The starting design is a nanobody that sits across the helices of its target, a bAvd-like domain-containing protein from Bacteria candidate phyla, using all three CDR loops and part of its framework. Every structure and outcome described here comes from computation, not measurement.

Target sequence: MNNLDDMPLYISMYKLLKYLYLLVRNFRKEYKYTLGQTILECAWDVLDEIISANTVPNNEKSAIILSASASFDRLKSRLRMAHELKLIAHKQYAHIISQNEEIGKMLSGWYAWAQKQKSV

Starting design: QVQLQESGGGLVQPGGSLRLSCAASGDVFDILGIGWYRQSPGKQRELVATIRNTGKKLHVYSVKGRFTISRENAKNAWYLQMNSLKPEDTGVYYCHAMLLLSEDSWGQGTQVTVSS

Computed backbone of the complex, before any changes:
């Protein structure tokens, strides 16, 4: 049984997604439907790819986890841009960085584990 | 606000096919993408497939190669083509919209029963 509600990576990414909705809601209009939209799209991609990777046989997980990591890198890039454009305050961005480091570690650990499953 | 209405469920024999439809109304320009979820009796709702406005698709392993999510161009309608249906595909299928101005919206569901 692989209940997503018990998966720390999923929980952390879902919490980040909800937080990003609160932030993007307050973006100036010219950024909400451009940078804000792409932030939310990348975050949903990460969440969906985590779910997908959880459903496949272990020896097939690494490719999907790598895709989730790539989506996460795109998300981080857009969040940095939002901070540089003053759409995300310093304190908000510090919180995001902390969450990103936690999620990044879990993705890396999961990928490393999944790589070992390919040789089984 | 976005309103979603599913249709196309029903009773089919194993190996059969169904096509589910999801029609959206309201603030449809806020839709970032659509997902299909299903819920079997006594189980939690689970993701089946997603499609983004960009056309990017994702199907979970249990339905890969059998189910195909698609979007009707120029309309606010999305489909889940379900082929080679199995008894374990039985459940209520929900359309889910990922939205820009709020997190999501859900349809009321359509029953799919795969039984001899």
């Amino acid at each position: 049984m692989n209940n997503l509600d018990d998966m720390p990576l999923y929980i952390s990414m879902y919490k980040l997604l909800k937080y990003l909705y609160l932030l993007v809601r307050n973006f100036r209009k010219e950024y909400k439907y451009t940078l804000g939209q792409t932030i939310l799209e990348c975050a949903w991609d990460v969440l969906d790819e985590i779910i997908s990777a959880n459903t496949v046989p272990n020896n097939e997980k690494s490719a999907i986890i790598l895709s989730a990591s790539a989506s996460f890198d795109r998300l981080k890039s857009r969040l940095r841009m939002a901070h540089e454009l003053k759409l995300i305050a310093h304190k908000q961005y510090a919180h995001i960085i902390s969450q990103n480091e936690e999620i990044g570690k879990m993705l890396s650990g999961w990928y490393a584990w999944a790589q070992k499953q390919k040789s089984v | 606000q976005v309103q979603l209405q599913e249709s196309g469920g029903g009773l089919v024999q194993p190996g059969g096919s169904l096509r589910l439809s999801c029609a959206a109304s309201g603030d449809v320009f806020d839709i970032l993408g659509i997902g299909w979820y299903r819920q079997s009796p006594g189980k939690q709702r689970e993701l089946v497939a997603t499609i983004r406005n960009t056309g990017k698709k994702l199907h979970v392993y249990s339905v890969k190669g059998r189910f195909t999510i698609s979007r009707e161009n120029a309309k606010n309608a999305w489909y889940l083509q379900m082929n080679s249906l199995k008894p374990e595909d039985t459940g209520v299928y929900y359309c889910h919209a990922m939205l820009l101005l709020s997190e999501d919206s859900w349809g009321q569901g359509t029953q799919v029963t795969v039984s001899s």

Residues are numbered sequentially along each chain, not by an antibody scheme. The binder's Arg52, His96 and Met98 gather around target Trp44, while its Arg52 and Lys56 form salt bridges to an acidic patch of Asp45, Asp48 and Glu49. On one side, CDR3 reaches target Tyr21, Tyr33 and Gln37. On the other, framework residues Leu47, Val60 and Tyr61 cover target Ile51, Thr55, Val56 and Pro57. Each mutant is made from and compared with the best design so far, called the template.

The first mutant is H59Y+L99D. His59 in CDR2 grazes target Ser52, and Leu99 in CDR3 makes a backbone hydrogen bond to target Tyr21. The pair ranks higher and becomes the template. Both new residues keep those contacts, while binder Glu103 loses its backbone bond to Tyr21. The contacts do not explain the gain, and this mutant cannot separate the two edits.

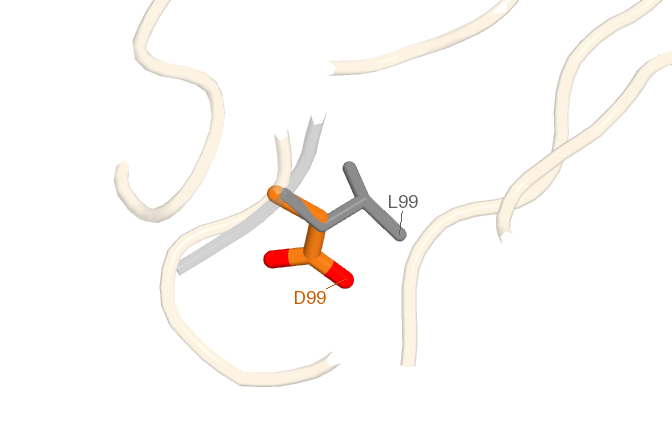
L99D, with the old side chain gray and the new one orange; target residues, blue in close-ups, are too distant to appear here. In every panel, a dashed line is a polar contact in that particular model; the text goes by what most predictions agree on, which may be fewer bonds.

H96M+S102Y changes two CDR3 residues: His96 rests on target Trp44, and Ser102 brushes target Tyr21. Predicted binding is much weaker. Met96 and Tyr102 keep the same partners, so the cause is unclear. The flat histidine ring may suit tryptophan better, or the bulky tyrosine may disturb the loop.

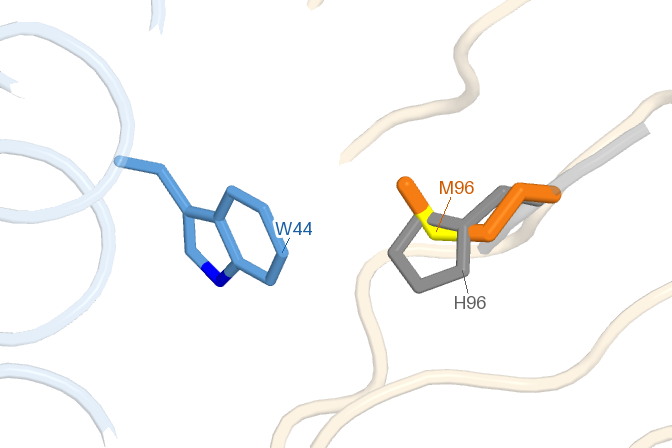
H96M beside target Trp44.

D99L restores leucine where Asp99 bonds through its backbone to target Tyr21. This mutant ranks lower, although the bond survives. Because Tyr59 stays in place, the comparison shows that aspartate itself contributes, for a reason the contacts do not reveal.

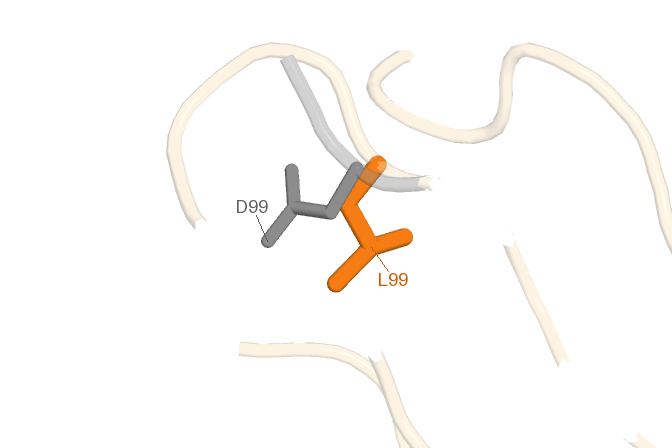
D99L, with no target residue near enough to draw.

L101M alters a CDR3 leucine that, in the template, only skims target Tyr21 and Lys32. The edit is predicted to be helpful and is kept. Met101 lies against target Lys32 and Tyr33, probably because its longer, unbranched side chain can settle onto a surface that leucine fits less well.

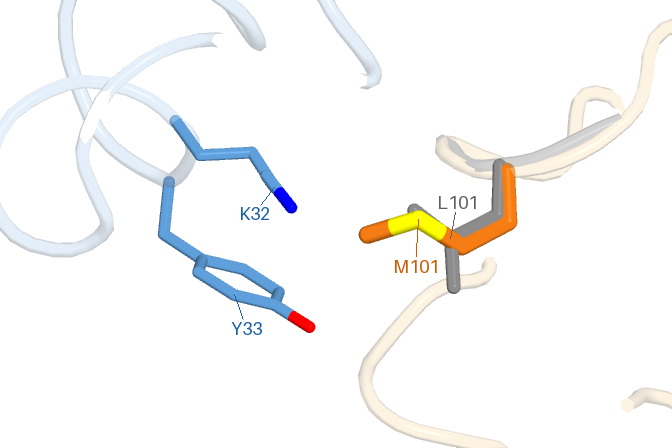
L101M with target Lys32 and Tyr33.

With Met101 in place, D99L again replaces the aspartate whose backbone binds target Tyr21. It comes out behind in the prediction. That bond persists and binder Glu103 regains its own, but binder Asp30 loses a hydrogen bond to target Tyr33. Position 99 may therefore influence how the neighbouring loops sit.

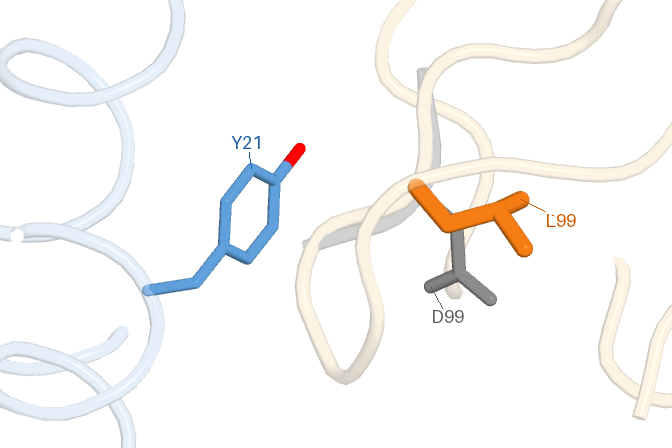
D99L beside target Tyr21.

K56R+M101L edits Lys56 in CDR2, which pairs with target Asp45 and Glu49 near the like-charged Arg74, and Met101, which touches target Lys32 and Tyr33. The combination is predicted to destabilize the complex. Arg56 keeps both salt bridges and adds packing on Asp45, while Leu101 trades methionine's packing for a backbone bond to target Arg25. Losing methionine could be explanation enough, so the effect of arginine remains uncertain.

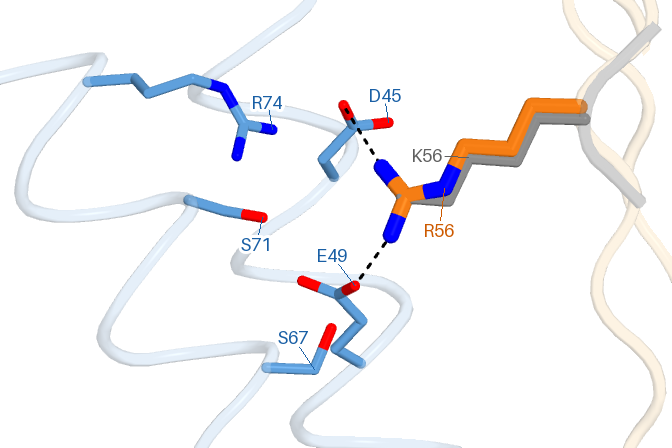
K56R among target Asp45, Glu49, Ser67, Ser71 and Arg74.

Y59N+M101D replaces Tyr59, in light contact with target Ser52, and the same methionine on target Lys32 and Tyr33. Predicted binding is weaker. Asn59 still grazes Ser52, and Asp101 gains a salt bridge to Lys32 and a backbone bond to target Arg25, while binder Leu58 leaves target Glu49. An exposed charge pair may be a poor substitute for nonpolar packing, though either edit could be responsible.

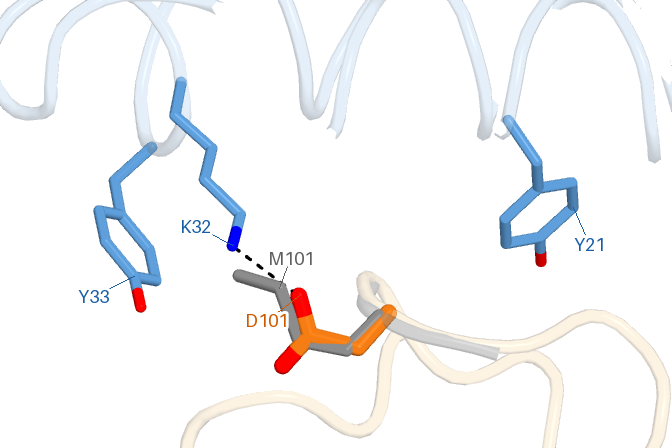
M101D with target Tyr21, Lys32 and Tyr33.

E103M changes a CDR3 glutamate that leans on target Tyr21. The mutant comes out ahead in the prediction and is the new template. Met103 nestles among target Tyr14, Leu17, Lys18, Tyr21 and Trp44. These aromatic rings and aliphatic chains plausibly suit a flexible, nonpolar residue better than a carboxylate, which is costly to remove from water.

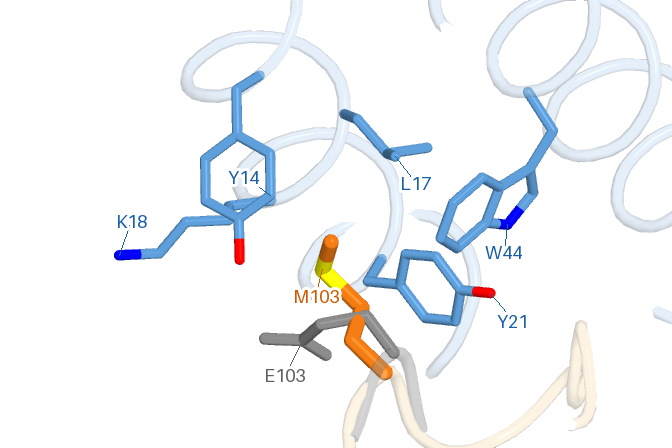
E103M with target Tyr14, Leu17, Lys18, Tyr21 and Trp44.

On this template, D99L once more removes the aspartate that is backbone-bonded to target Tyr21. The edit is predicted to be harmful. Leucine keeps the bond, so the preference for aspartate persists alongside Met103 without any visible difference in contacts.

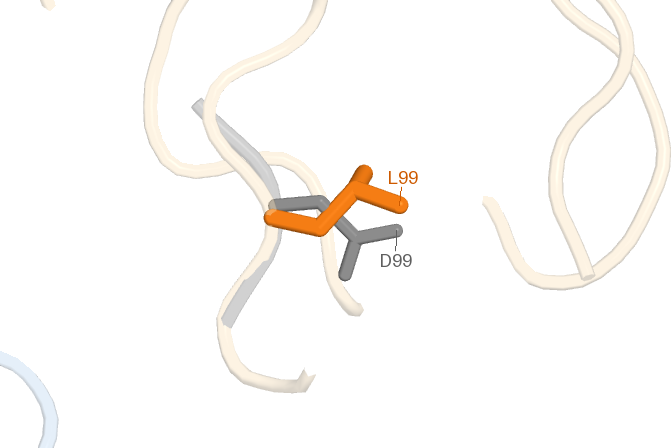
D99L, with no target residue within drawing distance.

D30N+L100F alters Asp30 in CDR1, hydrogen-bonded to target Tyr33, and Leu100 in CDR3, which lies against target Tyr33 and Gln37. The double mutant ranks lower. Asn30 has no lasting target contact, whereas Phe100 keeps leucine's partners and adds target Val24, Lys32 and Leu40. The lost bond may outweigh the extra packing, or the ring itself may fit poorly.

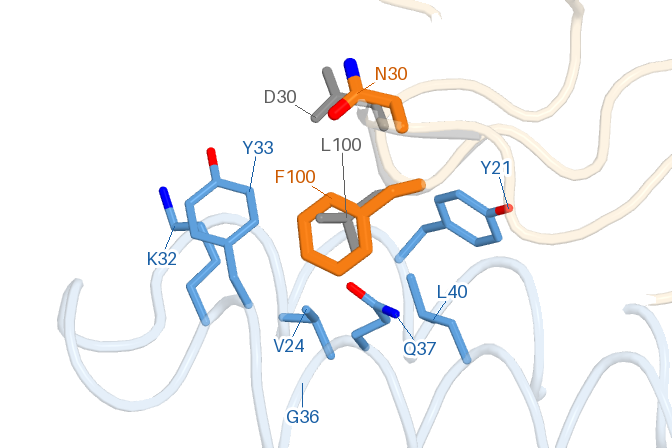
D30N+L100F with target Tyr21, Val24, Lys32, Tyr33, Gln37 and Leu40.

G33R places arginine at a CDR1 glycine that has no persistent contact with the target. It is predicted to destabilize the complex severely. Arg33 reaches target Trp44 and forms a salt bridge with Asp48, but binder Lys56 loses its bridge to target Asp45. Another large cation probably crowds an acidic patch that CDR2 already serves.

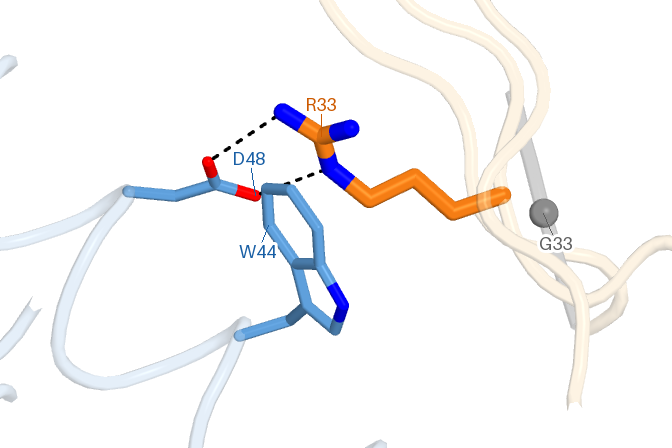
G33R beside target Trp44 and Asp48.

G33R+D99L changes both that noncontacting glycine and the aspartate bonded to target Tyr21. The mutant falls far behind in the prediction. Arg33 again pairs with target Asp48, and Leu99 retains the backbone bond. The binder's Lys56, Leu32 and Gln44 lose their links to target Asp45, Glu41 and Asp5, respectively, which suggests a disturbance spreading beyond the edited sites.

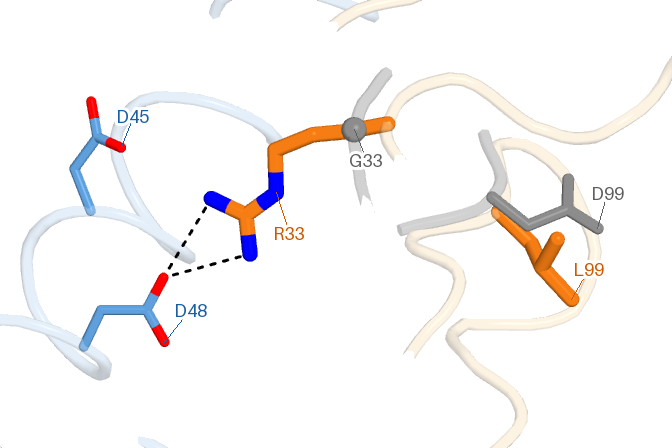
G33R+D99L with target Asp45 and Asp48.

G33R+M101L combines the glycine edit with replacement of Met101, which now rests on target Tyr33. Predicted binding is far weaker. Arg33 engages target Trp44 and Asp48 while binder Arg52 loses its bridge to Asp48, and Leu101 merely brushes target Tyr21. All three Arg33 mutants thus sacrifice an existing salt bridge, consistent with competition for the acidic patch.

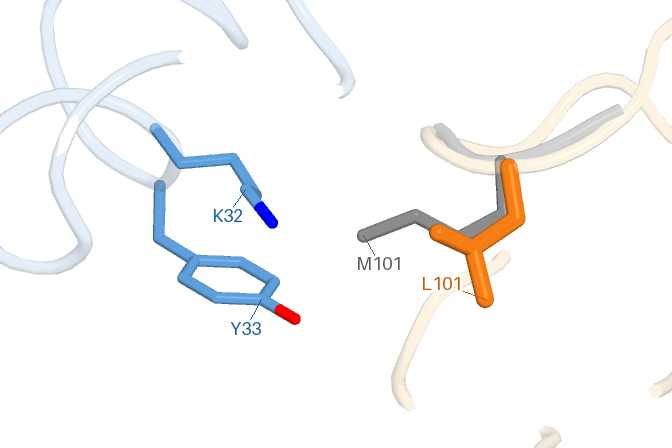
M101L with target Lys32 and Tyr33.

T50R introduces arginine in CDR2, where Thr50 makes only glancing contact with target Asp48. The edit is predicted to be harmless but brings no clear gain, and the template is retained. Arg50 lies against target Trp44 and takes over the Asp48 salt bridge from binder Arg52, which gains a bond to the backbone of target Glu41. The exchange appears roughly even.

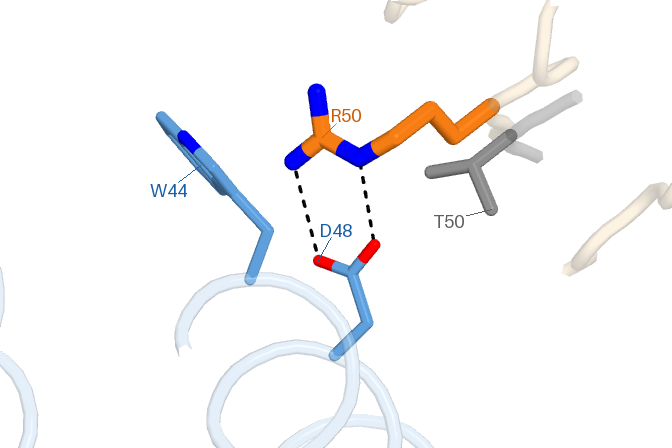
T50R beside target Trp44 and Asp48.

D99V substitutes a small, branched residue for the aspartate whose backbone binds target Tyr21. It ranks lower, even though that bond remains and the binder's Lys56, Tyr59 and Met101 gain contacts. Since valine and leucine both trail aspartate, this position may favor a polar side chain for solvation or loop shape.

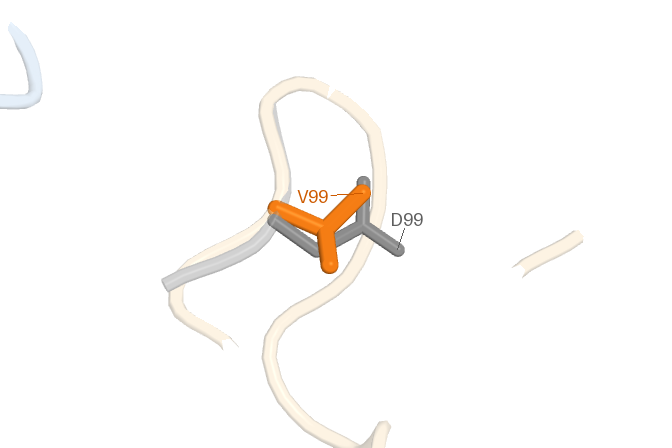
D99V, with no target residue close enough to show.

L100Y replaces the CDR3 leucine that sits against target Tyr33 and Gln37. The edit is predicted to be very harmful. Tyr100 keeps both partners, adds target Val24, Lys32 and Leu40, and hydrogen-bonds to the Lys32 backbone. These contacts do not explain the loss, but both mutants with a ring here fall behind, suggesting that the extra bulk strains the fit of the loop.

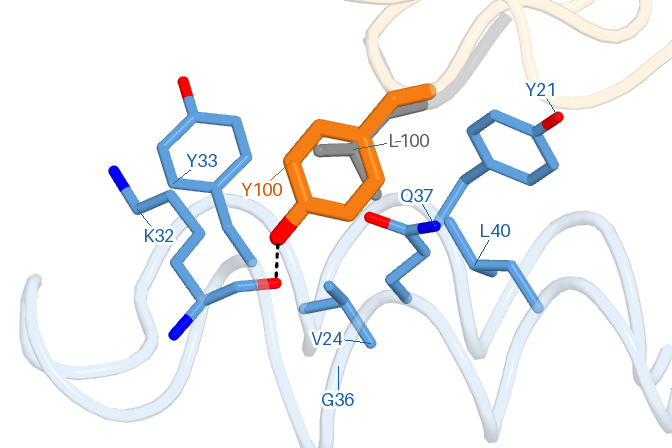
L100Y with target Tyr21, Val24, Lys32, Tyr33, Gln37 and Leu40.

The best design overall carries H59Y+L99D+L101M+E103M. It ranks far higher than the starting design, and its interface is predicted with confidence.

Final design: QVQLQESGGGLVQPGGSLRLSCAASGDVFDILGIGWYRQSPGKQRELVATIRNTGKKLYVYSVKGRFTISRENAKNAWYLQMNSLKPEDTGVYYCHAMDLMSMDSWGQGTQVTVSS

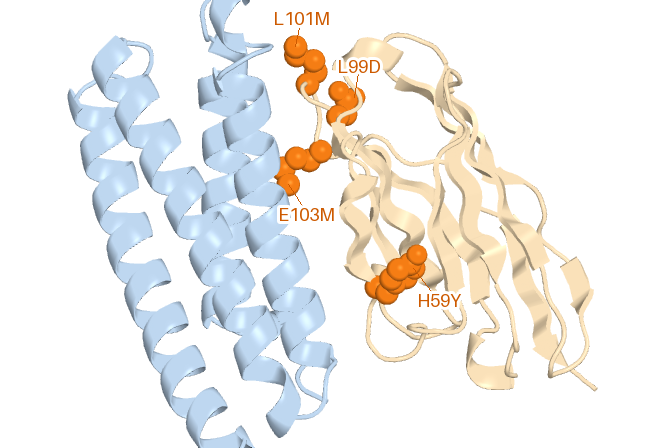
The final complex, with the target pale blue, the binder pale orange and the side chains that differ from the start as orange spheres.

Against this target, the predictions favor a binder that surrounds target Trp44 with Arg52, His96 and Met98 and meets the adjacent acidic patch with the positive charges of Arg52 and Lys56. The binder's Leu47, Leu58, Val60 and Tyr61, never varied here, extend the packing, and its Asp30 hydrogen-bonds to target Tyr33. The clearest preferences lie in CDR3: aspartate at 99, leucine at 100, and flexible, nonpolar methionine both at 101, against target Tyr33, and at 103, among target Tyr14, Leu17, Tyr21 and Trp44. Binder Tyr59 is carried along without separate evidence of benefit.

The predictions disfavor arginine at binder position 33, leucine or valine at 99, tyrosine and possibly phenylalanine at 100, and the pair H96M+S102Y. They reward filling the target's nonpolar surfaces with adaptable side chains, and show no benefit from a new salt bridge that displaces an existing one.